User: The target is an archaeal PAC2 family protein.

Target sequence: MWQKLEVHHAGALKKPALLVSLSTSIPQYRALYSQARELASYMMKKMKFVPLASLYSSALSPEVAVREDGTVSLVVNQFHLHRGKRDIVLFGGDSSPLDDQYEFSDAVLTYARRLGVGEVYSIGARWTEAPLSPDQTPAVLGFATDLVGVNELKSHGVELIKDEPAPFFASMVVGLAKGYAMRGYKVSVNHGEPLPHPRSVARMLEVLSKMVGFEIDLDELQAPRGPSPMKPPDEGSIYH

Starting binder: MTEEEQLELVERITSEFRKNPKSDDPEVKVFEAMQLLWEAGFKASSEEDGIIVKAGEKYVTIYATDLR

This is the structural model for those sequences.
């Protein structure tokens, strides 16, 4: 396994929290599974962040980005820092790992531990059998590393995910957090659409801002819009 | 339907979807696979990198990369 952490800036952090907000592992599905990217982008737009570190890994998609001028870059995920009443480390980027998720999570959590992070919040999106109607508020679901964390989720109106496996990197990094002396939270929005939309981002940030302890203006996300209709196809059998 | 039969049906649906998806659009392929599983009566949910399907008392994880 090959990994490289490039640290861009260092300094003492004030009770930092880690927010993990990576895009899907599949580049061609980024528009479909980009809730975490949209949340990170909105935070970057509304809050001041500076580059903190870059993580390169062979666990990420084996591809390069070819730029308009013909230069290239590797797939990379980045830590950004917001200083405030509590410092926020935002880990975002173009790809989640499909392979070597334990080793990739170890690199993330080891670095976060060196920064003094005590809590990690991993961002997800989830579809279920029932699409949302236009009038419904997106549900937020999650789980935590311990009962204190579970009670925090419940106190903020997060429904618990119970009695099922939680695969993929966004869940794995939470499951490993306890081994790094951190409290981990998975926070997922169920918005009933394959594409993110402002109401889902707003609902997630309402929950996260209160749990983590930061302020963010959500007005641009809460302006009225019609959700894109996303209905299952007609109920014809796949076996005709 | 027994648990074994449910597991076999999930695999068959996934295999047939890969051979003949209704859309060539990668943004909708995961959603289409989900709909096929729901139509067959399975409890399924999707997250960012795939699908979780309950077959009897077991869960099957279908990675989105397996649906290309």

Reply: The structures and binding effects described here, however plausible, are computed rather than measured.

User: Rate E39D with T61L as positive, negative, or null for affinity.

Reply: Null, most likely, by prediction, so the start remains the working design. In the binder's third strand, Leu61 rests against target Pro167 and Phe168, as threonine did. Position 39, in its second helix, makes no lasting contact with either side chain.

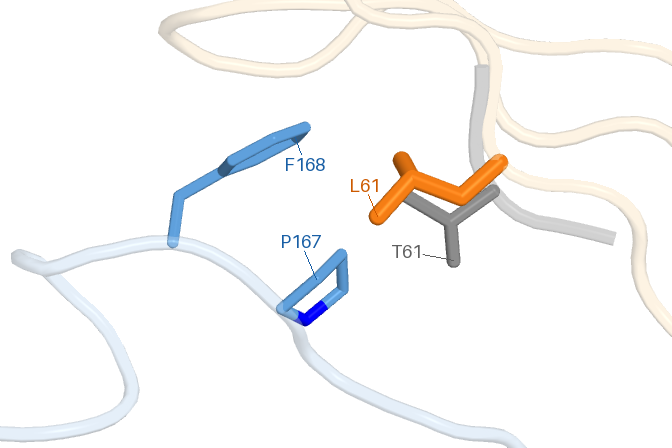
T61L beside target Pro167 and Phe168, with the old side chain gray, the new one orange and target residues blue. The close-ups each come from a single predicted structure, whose polar contacts are dashed; the text goes by what most predictions agree on, which may be fewer bonds.

User: So if I introduce E47D, does binding go down?

Reply: No, predicted binding holds steady, and Glu47 stays. This first-strand glutamate forms salt bridges with target Arg126 and Lys186 and lies against Phe168. The shorter aspartate only grazes the target, suggesting those bridges contribute little overall.

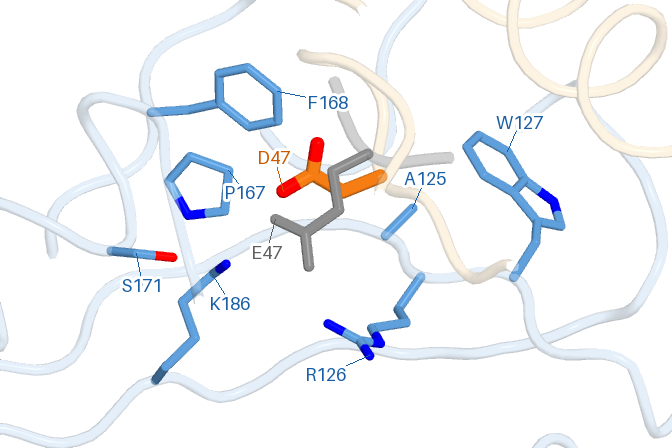
E47D with target Arg126, Phe168 and Lys186.

User: Comment on whether G50M favours or disfavours binding to the target.

Reply: It disfavours predicted binding and is dropped. Gly50, in the binder's second strand, just brushes target Phe168. The methionine variant cannot be placed reliably, so crowding is only a possible explanation.

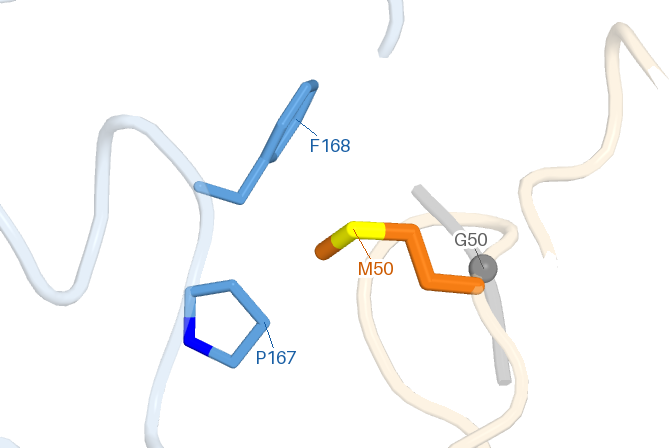
G50M near target Pro167 and Phe168.

User: Rate L9F with A44R: positive, negative, or null?

Reply: Negative for predicted affinity, so neither is kept. Binder Leu9, in the first helix, has no stable contact, while first-strand Ala44 skims target Thr128 and Glu129. The variant's placement is uncertain, leaving the cause unexplained.

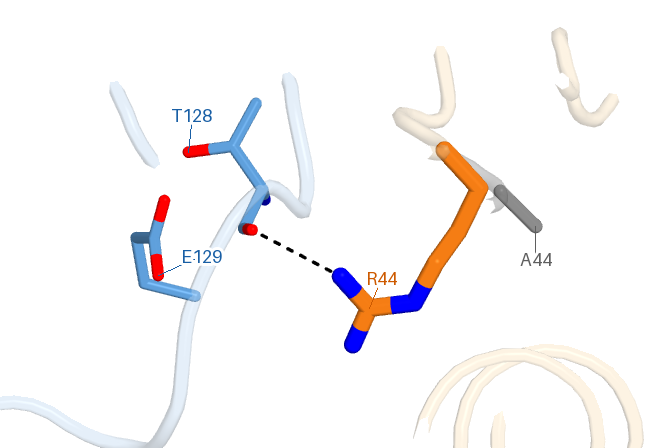
A44R near target Thr128 and Glu129.

User: If I introduce S46G, does binding go down?

Reply: No, it is predicted to go up, and S46G enters the working design. This first-strand position keeps its backbone-to-backbone hydrogen bond with target Trp127 but gives up serine's packing there. Removing the side chain may let the strand settle more comfortably. Binder Tyr63 also gains contact with target Leu98.

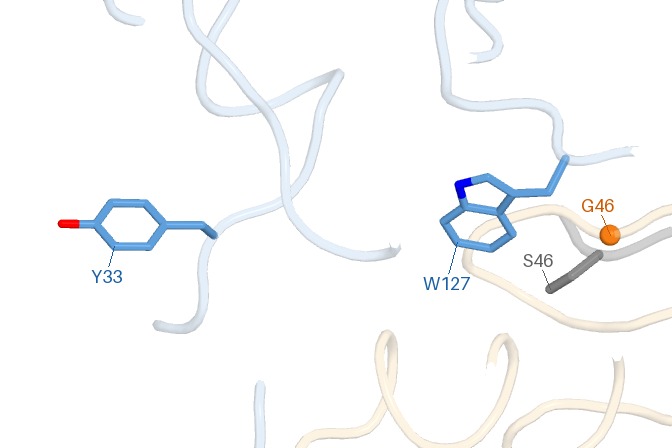
S46G with target Tyr33 and Trp127.

User: Does I52L with T65R favour or disfavour binding?

Reply: It does neither in the predictions, so the pair is set aside. Second-strand Leu52 meets target Pro165 and Pro167, as isoleucine did. Binder loop position 65 trades contact with target Leu98 for a salt bridge to Asp99. The binder shifts and its Phe31 leaves target Trp127, so gains and losses may cancel.

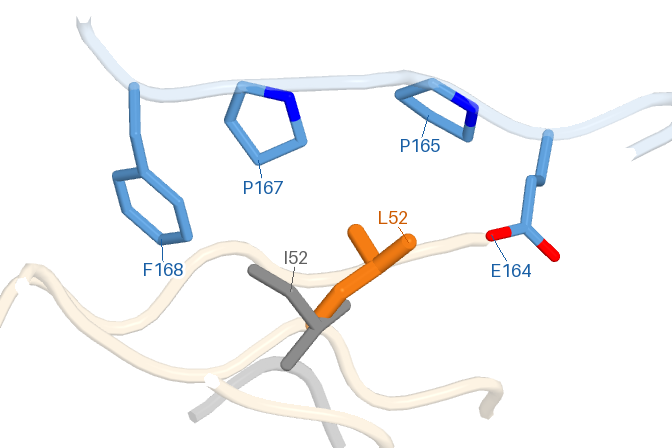
I52L beside target Pro165 and Pro167.

User: Rate F31M for affinity.

Reply: Negative, the predictions suggest, so Phe31 stays. From the binder's second helix, its ring spans target Trp127, Gly192, Glu193 and Pro194, of which methionine retains only Pro194. A broad aromatic face probably covers this patch better than a flexible chain.

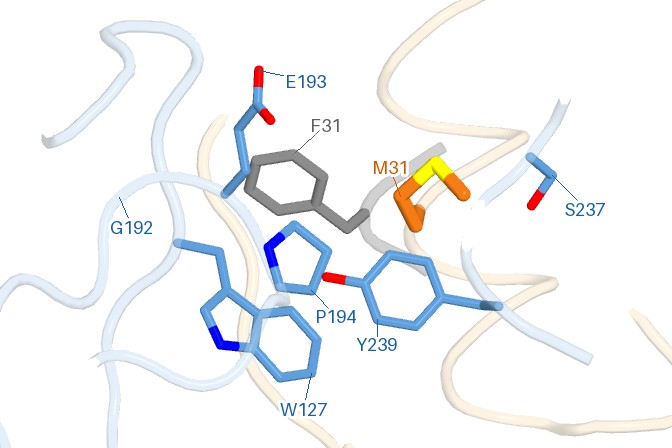
F31M with target Trp127, Gly192, Glu193 and Pro194.

User: So if I combine I52L with R68Q, does binding go down?

Reply: No, predicted binding rises sharply, and both join the working design. Leu52 keeps target Pro165 and Pro167 and adds Glu164. At the binder's tail, Gln68 lies against target Ile26, where arginine had no lasting contact. The earlier round with I52L was neutral, hinting that Gln68 matters, but neither mutation is tested alone.

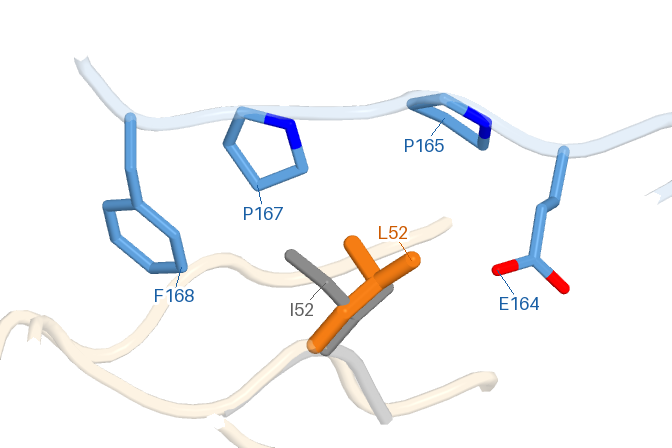
I52L with target Glu164, Pro165 and Pro167.

User: Comment on whether D25L with M34T favours binding.

Reply: It favours computed binding, and both are carried forward. Binder loop position 25 makes no steady contact before or after, and second-helix Thr34 loses methionine's contact with target Trp127. Binder Trp38 now reaches Trp127, perhaps using the vacated room, and binder Glu27 meets target Leu195. Any benefit seems indirect and cannot be assigned to either mutation.

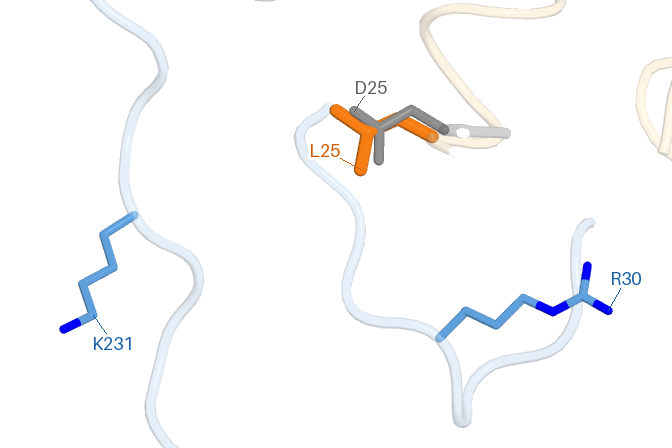
D25L with target Arg30 and Lys231.

User: Rate G46Y with Y59I as positive, negative, or null.

Reply: Strongly negative, by prediction, and both are discarded. Binder Gly46 bonds to the backbone of target Trp127, while third-strand Tyr59 covers target Glu164 and Pro165. No dependable arrangement emerges for the variant. Tyrosine at 46 could obstruct the backbone pairing, though losing the ring at 59 may also hurt.

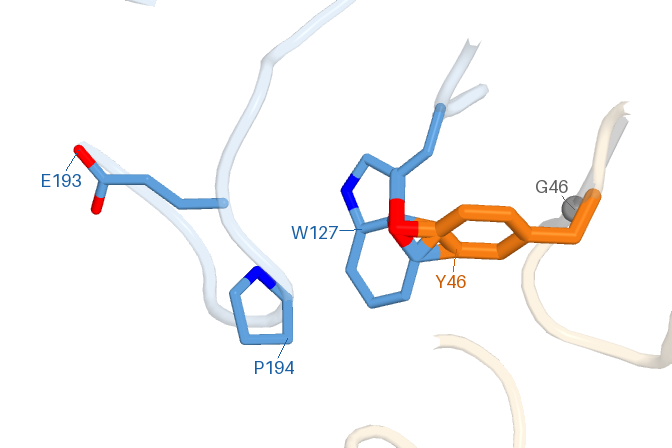
G46Y near target Trp127, Glu193 and Pro194.

User: If I introduce I62V, does binding drop?

Reply: No, it is expected to hold steady, and Ile62 stays. Either residue at this third-strand position only grazes target Phe168, so trimming one carbon probably costs the interface little.

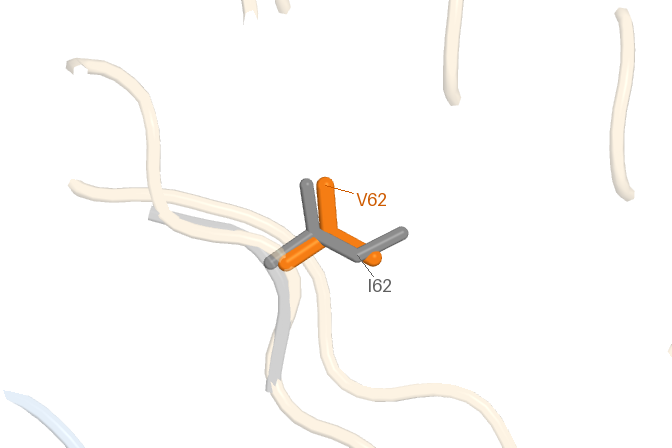
I62V, with no target residue close enough to be drawn.

User: Does P26Y with Q68Y favour or disfavour binding?

Reply: It disfavours modelled binding, so neither is adopted. Both positions still touch target Ile26, and second-helix Tyr26 adds a hydrogen bond to target Thr24. However, binder Glu48 and Asp49 lose hydrogen bonds to target Thr24 and Ser96, respectively. The added bulk may unsettle that polar loop.

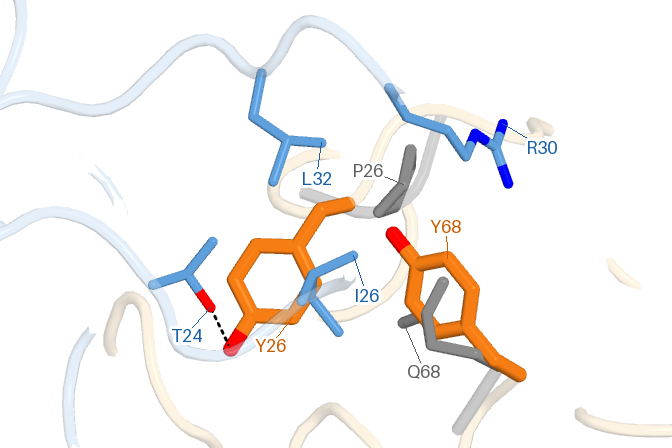
P26Y and Q68Y near target Thr24 and Ile26.

User: How would you rate Y59R with A64L?

Reply: Strongly negative for predicted affinity, leaving the working design unchanged. Arg59 replaces tyrosine's packing against target Glu164 with a salt bridge, and loop residue Leu64 touches target Ile26, as alanine did. Meanwhile, binder Leu52 loses target Pro167, and the same two loop hydrogen bonds break as in the previous round. The new charge pair apparently cannot compensate.

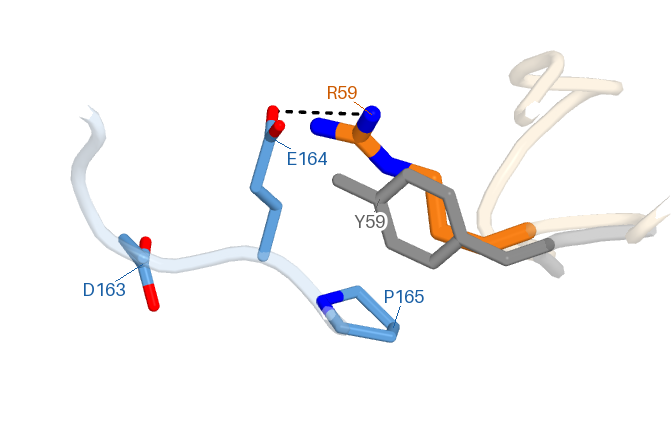
Y59R with target Asp163, Glu164 and Pro165.

User: So with I51L, does binding go down?

Reply: No, computed binding stays level, and Ile51 remains. Both isomers make only glancing contact with target Phe168 from the second strand, so their branching seems unimportant here.

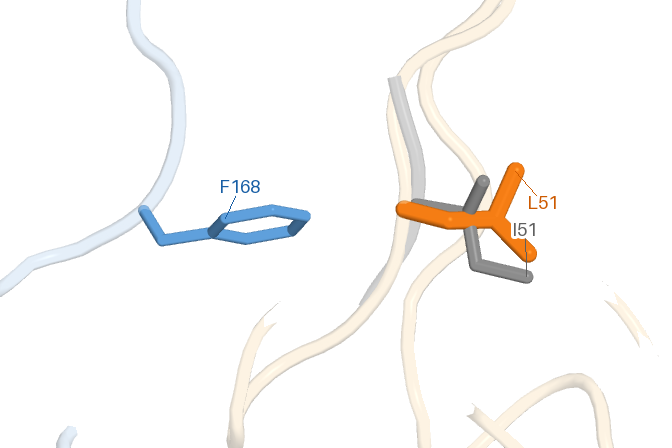
I51L near target Phe168.

User: Comment on whether K43H with G50I favours binding.

Reply: It heavily disfavours predicted binding, and both are dropped. Binder loop residue Lys43 only skimmed target Glu164, whereas histidine hydrogen-bonds to Glu129. Ile50 presses against target Phe168, but binder Glu47 loses that ring and Glu48 loses its bond to target Thr24. Together with G50M, this suggests that a side chain at 50 displaces its neighbours.

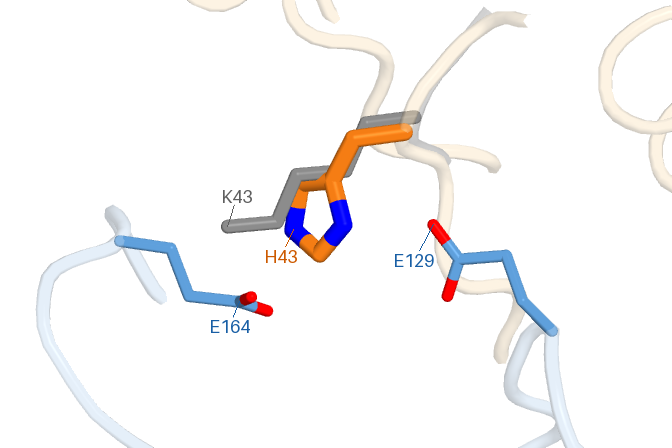
K43H with target Glu129 and Glu164.

User: Rate G50D as positive, negative, or null.

Reply: Very negative, according to the predictions, so Gly50 stays. The variant has no trustworthy placement from which to read contacts. Where glycine brushed target Phe168, aspartate would add both bulk and a charge that is costly to bury.

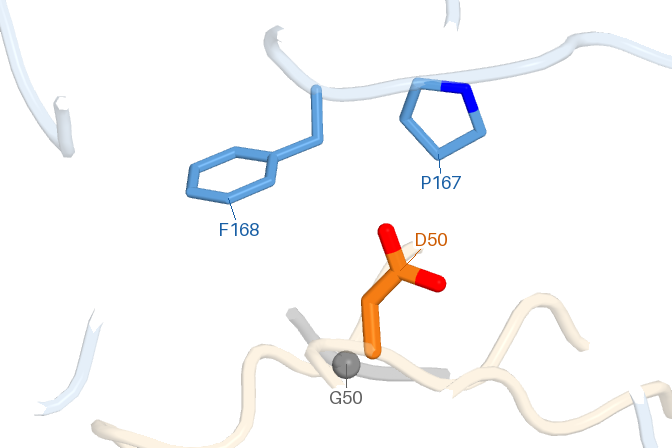
G50D near target Pro167 and Phe168.

User: If I introduce V28M and T61F, does binding go down?

Reply: Yes, predicted binding drops steeply, and neither is kept. Second-helix Met28 retains target Pro194 but loses valine's contact with Leu195. Phe61 meets target Pro165 and Pro167, abandoning Phe168, and binder Phe31 loses target Gly192 and Glu193. Either larger side chain might be prying the surfaces apart.

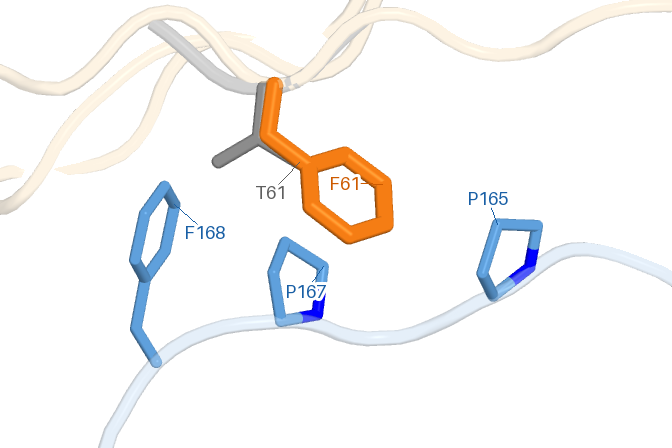
T61F with target Pro165, Pro167 and Phe168.

User: Does S45W favour or disfavour binding?

Reply: It is predicted to do neither, so Ser45 stays. This first-strand position swaps a hydrogen bond to target Arg126 for packing against it, while binder Glu47 regains its salt bridge to target Lys186. The exchange appears roughly even.

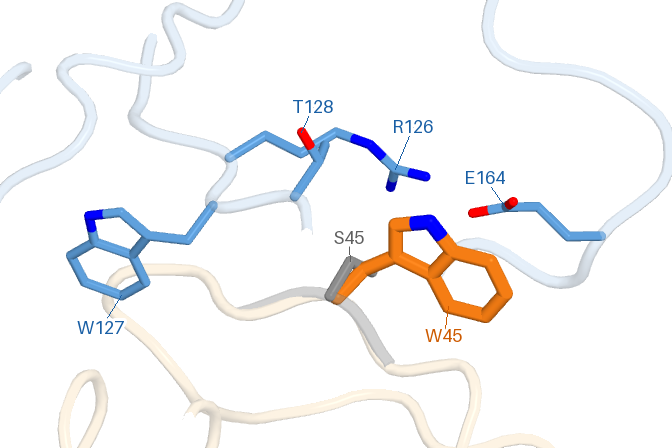
S45W with target Arg126, Trp127 and Thr128.

User: Which design comes out best overall?

Reply: The one carrying D25L, M34T, S46G, I52L and R68Q. It is predicted to bind far better than the start, with a confidently modelled interface.

Final binder: MTEEEQLELVERITSEFRKNPKSDLPEVKVFEATQLLWEAGFKASGEEDGILVKAGEKYVTIYATDLQ

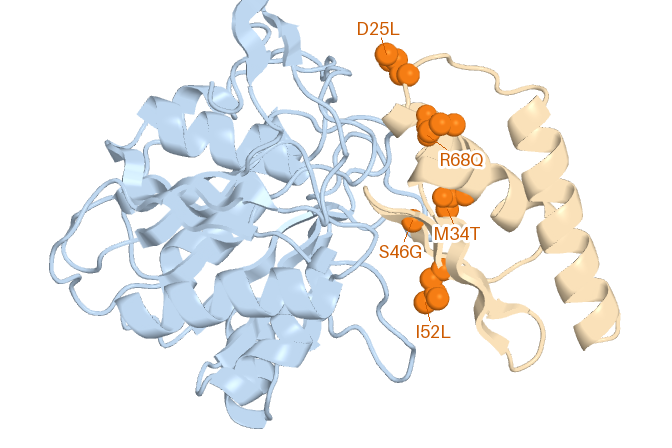
The final complex, with the target pale blue, the binder pale orange and side chains that differ from the start as orange spheres.

User: What does this target want from a binder?

Reply: The predictions favour a closely fitting strand, with binder Gly46 bonded to the backbone of target Trp127, and glycine at 50 beside target Phe168. Between them, the binder's polar Glu48 and Asp49 supply hydrogen bonds to target Thr24, Ser25 and Ser96.

Around that centre, they favour aromatic and nonpolar packing. Binder Phe31 and Trp38 meet target Trp127, and compact Val28 meets target Pro194 and Leu195. Binder Leu52, Tyr59, Thr61 and Tyr63 cover the target stretch from Glu164 to Phe168, while Pro26, Ala64 and uncharged Gln68 gather around target Ile26.

They argue against adding a side chain at binder position 50 or removing the ring at 31. Evidence against bulk at 46, a ring at 61 or replacing Tyr59 is less direct, since it comes from paired mutations. Positions 45, 47, 51 and 62 tolerate the substitutions tried, and extra salt bridges bring no predicted advantage when existing packing and hydrogen bonds are lost.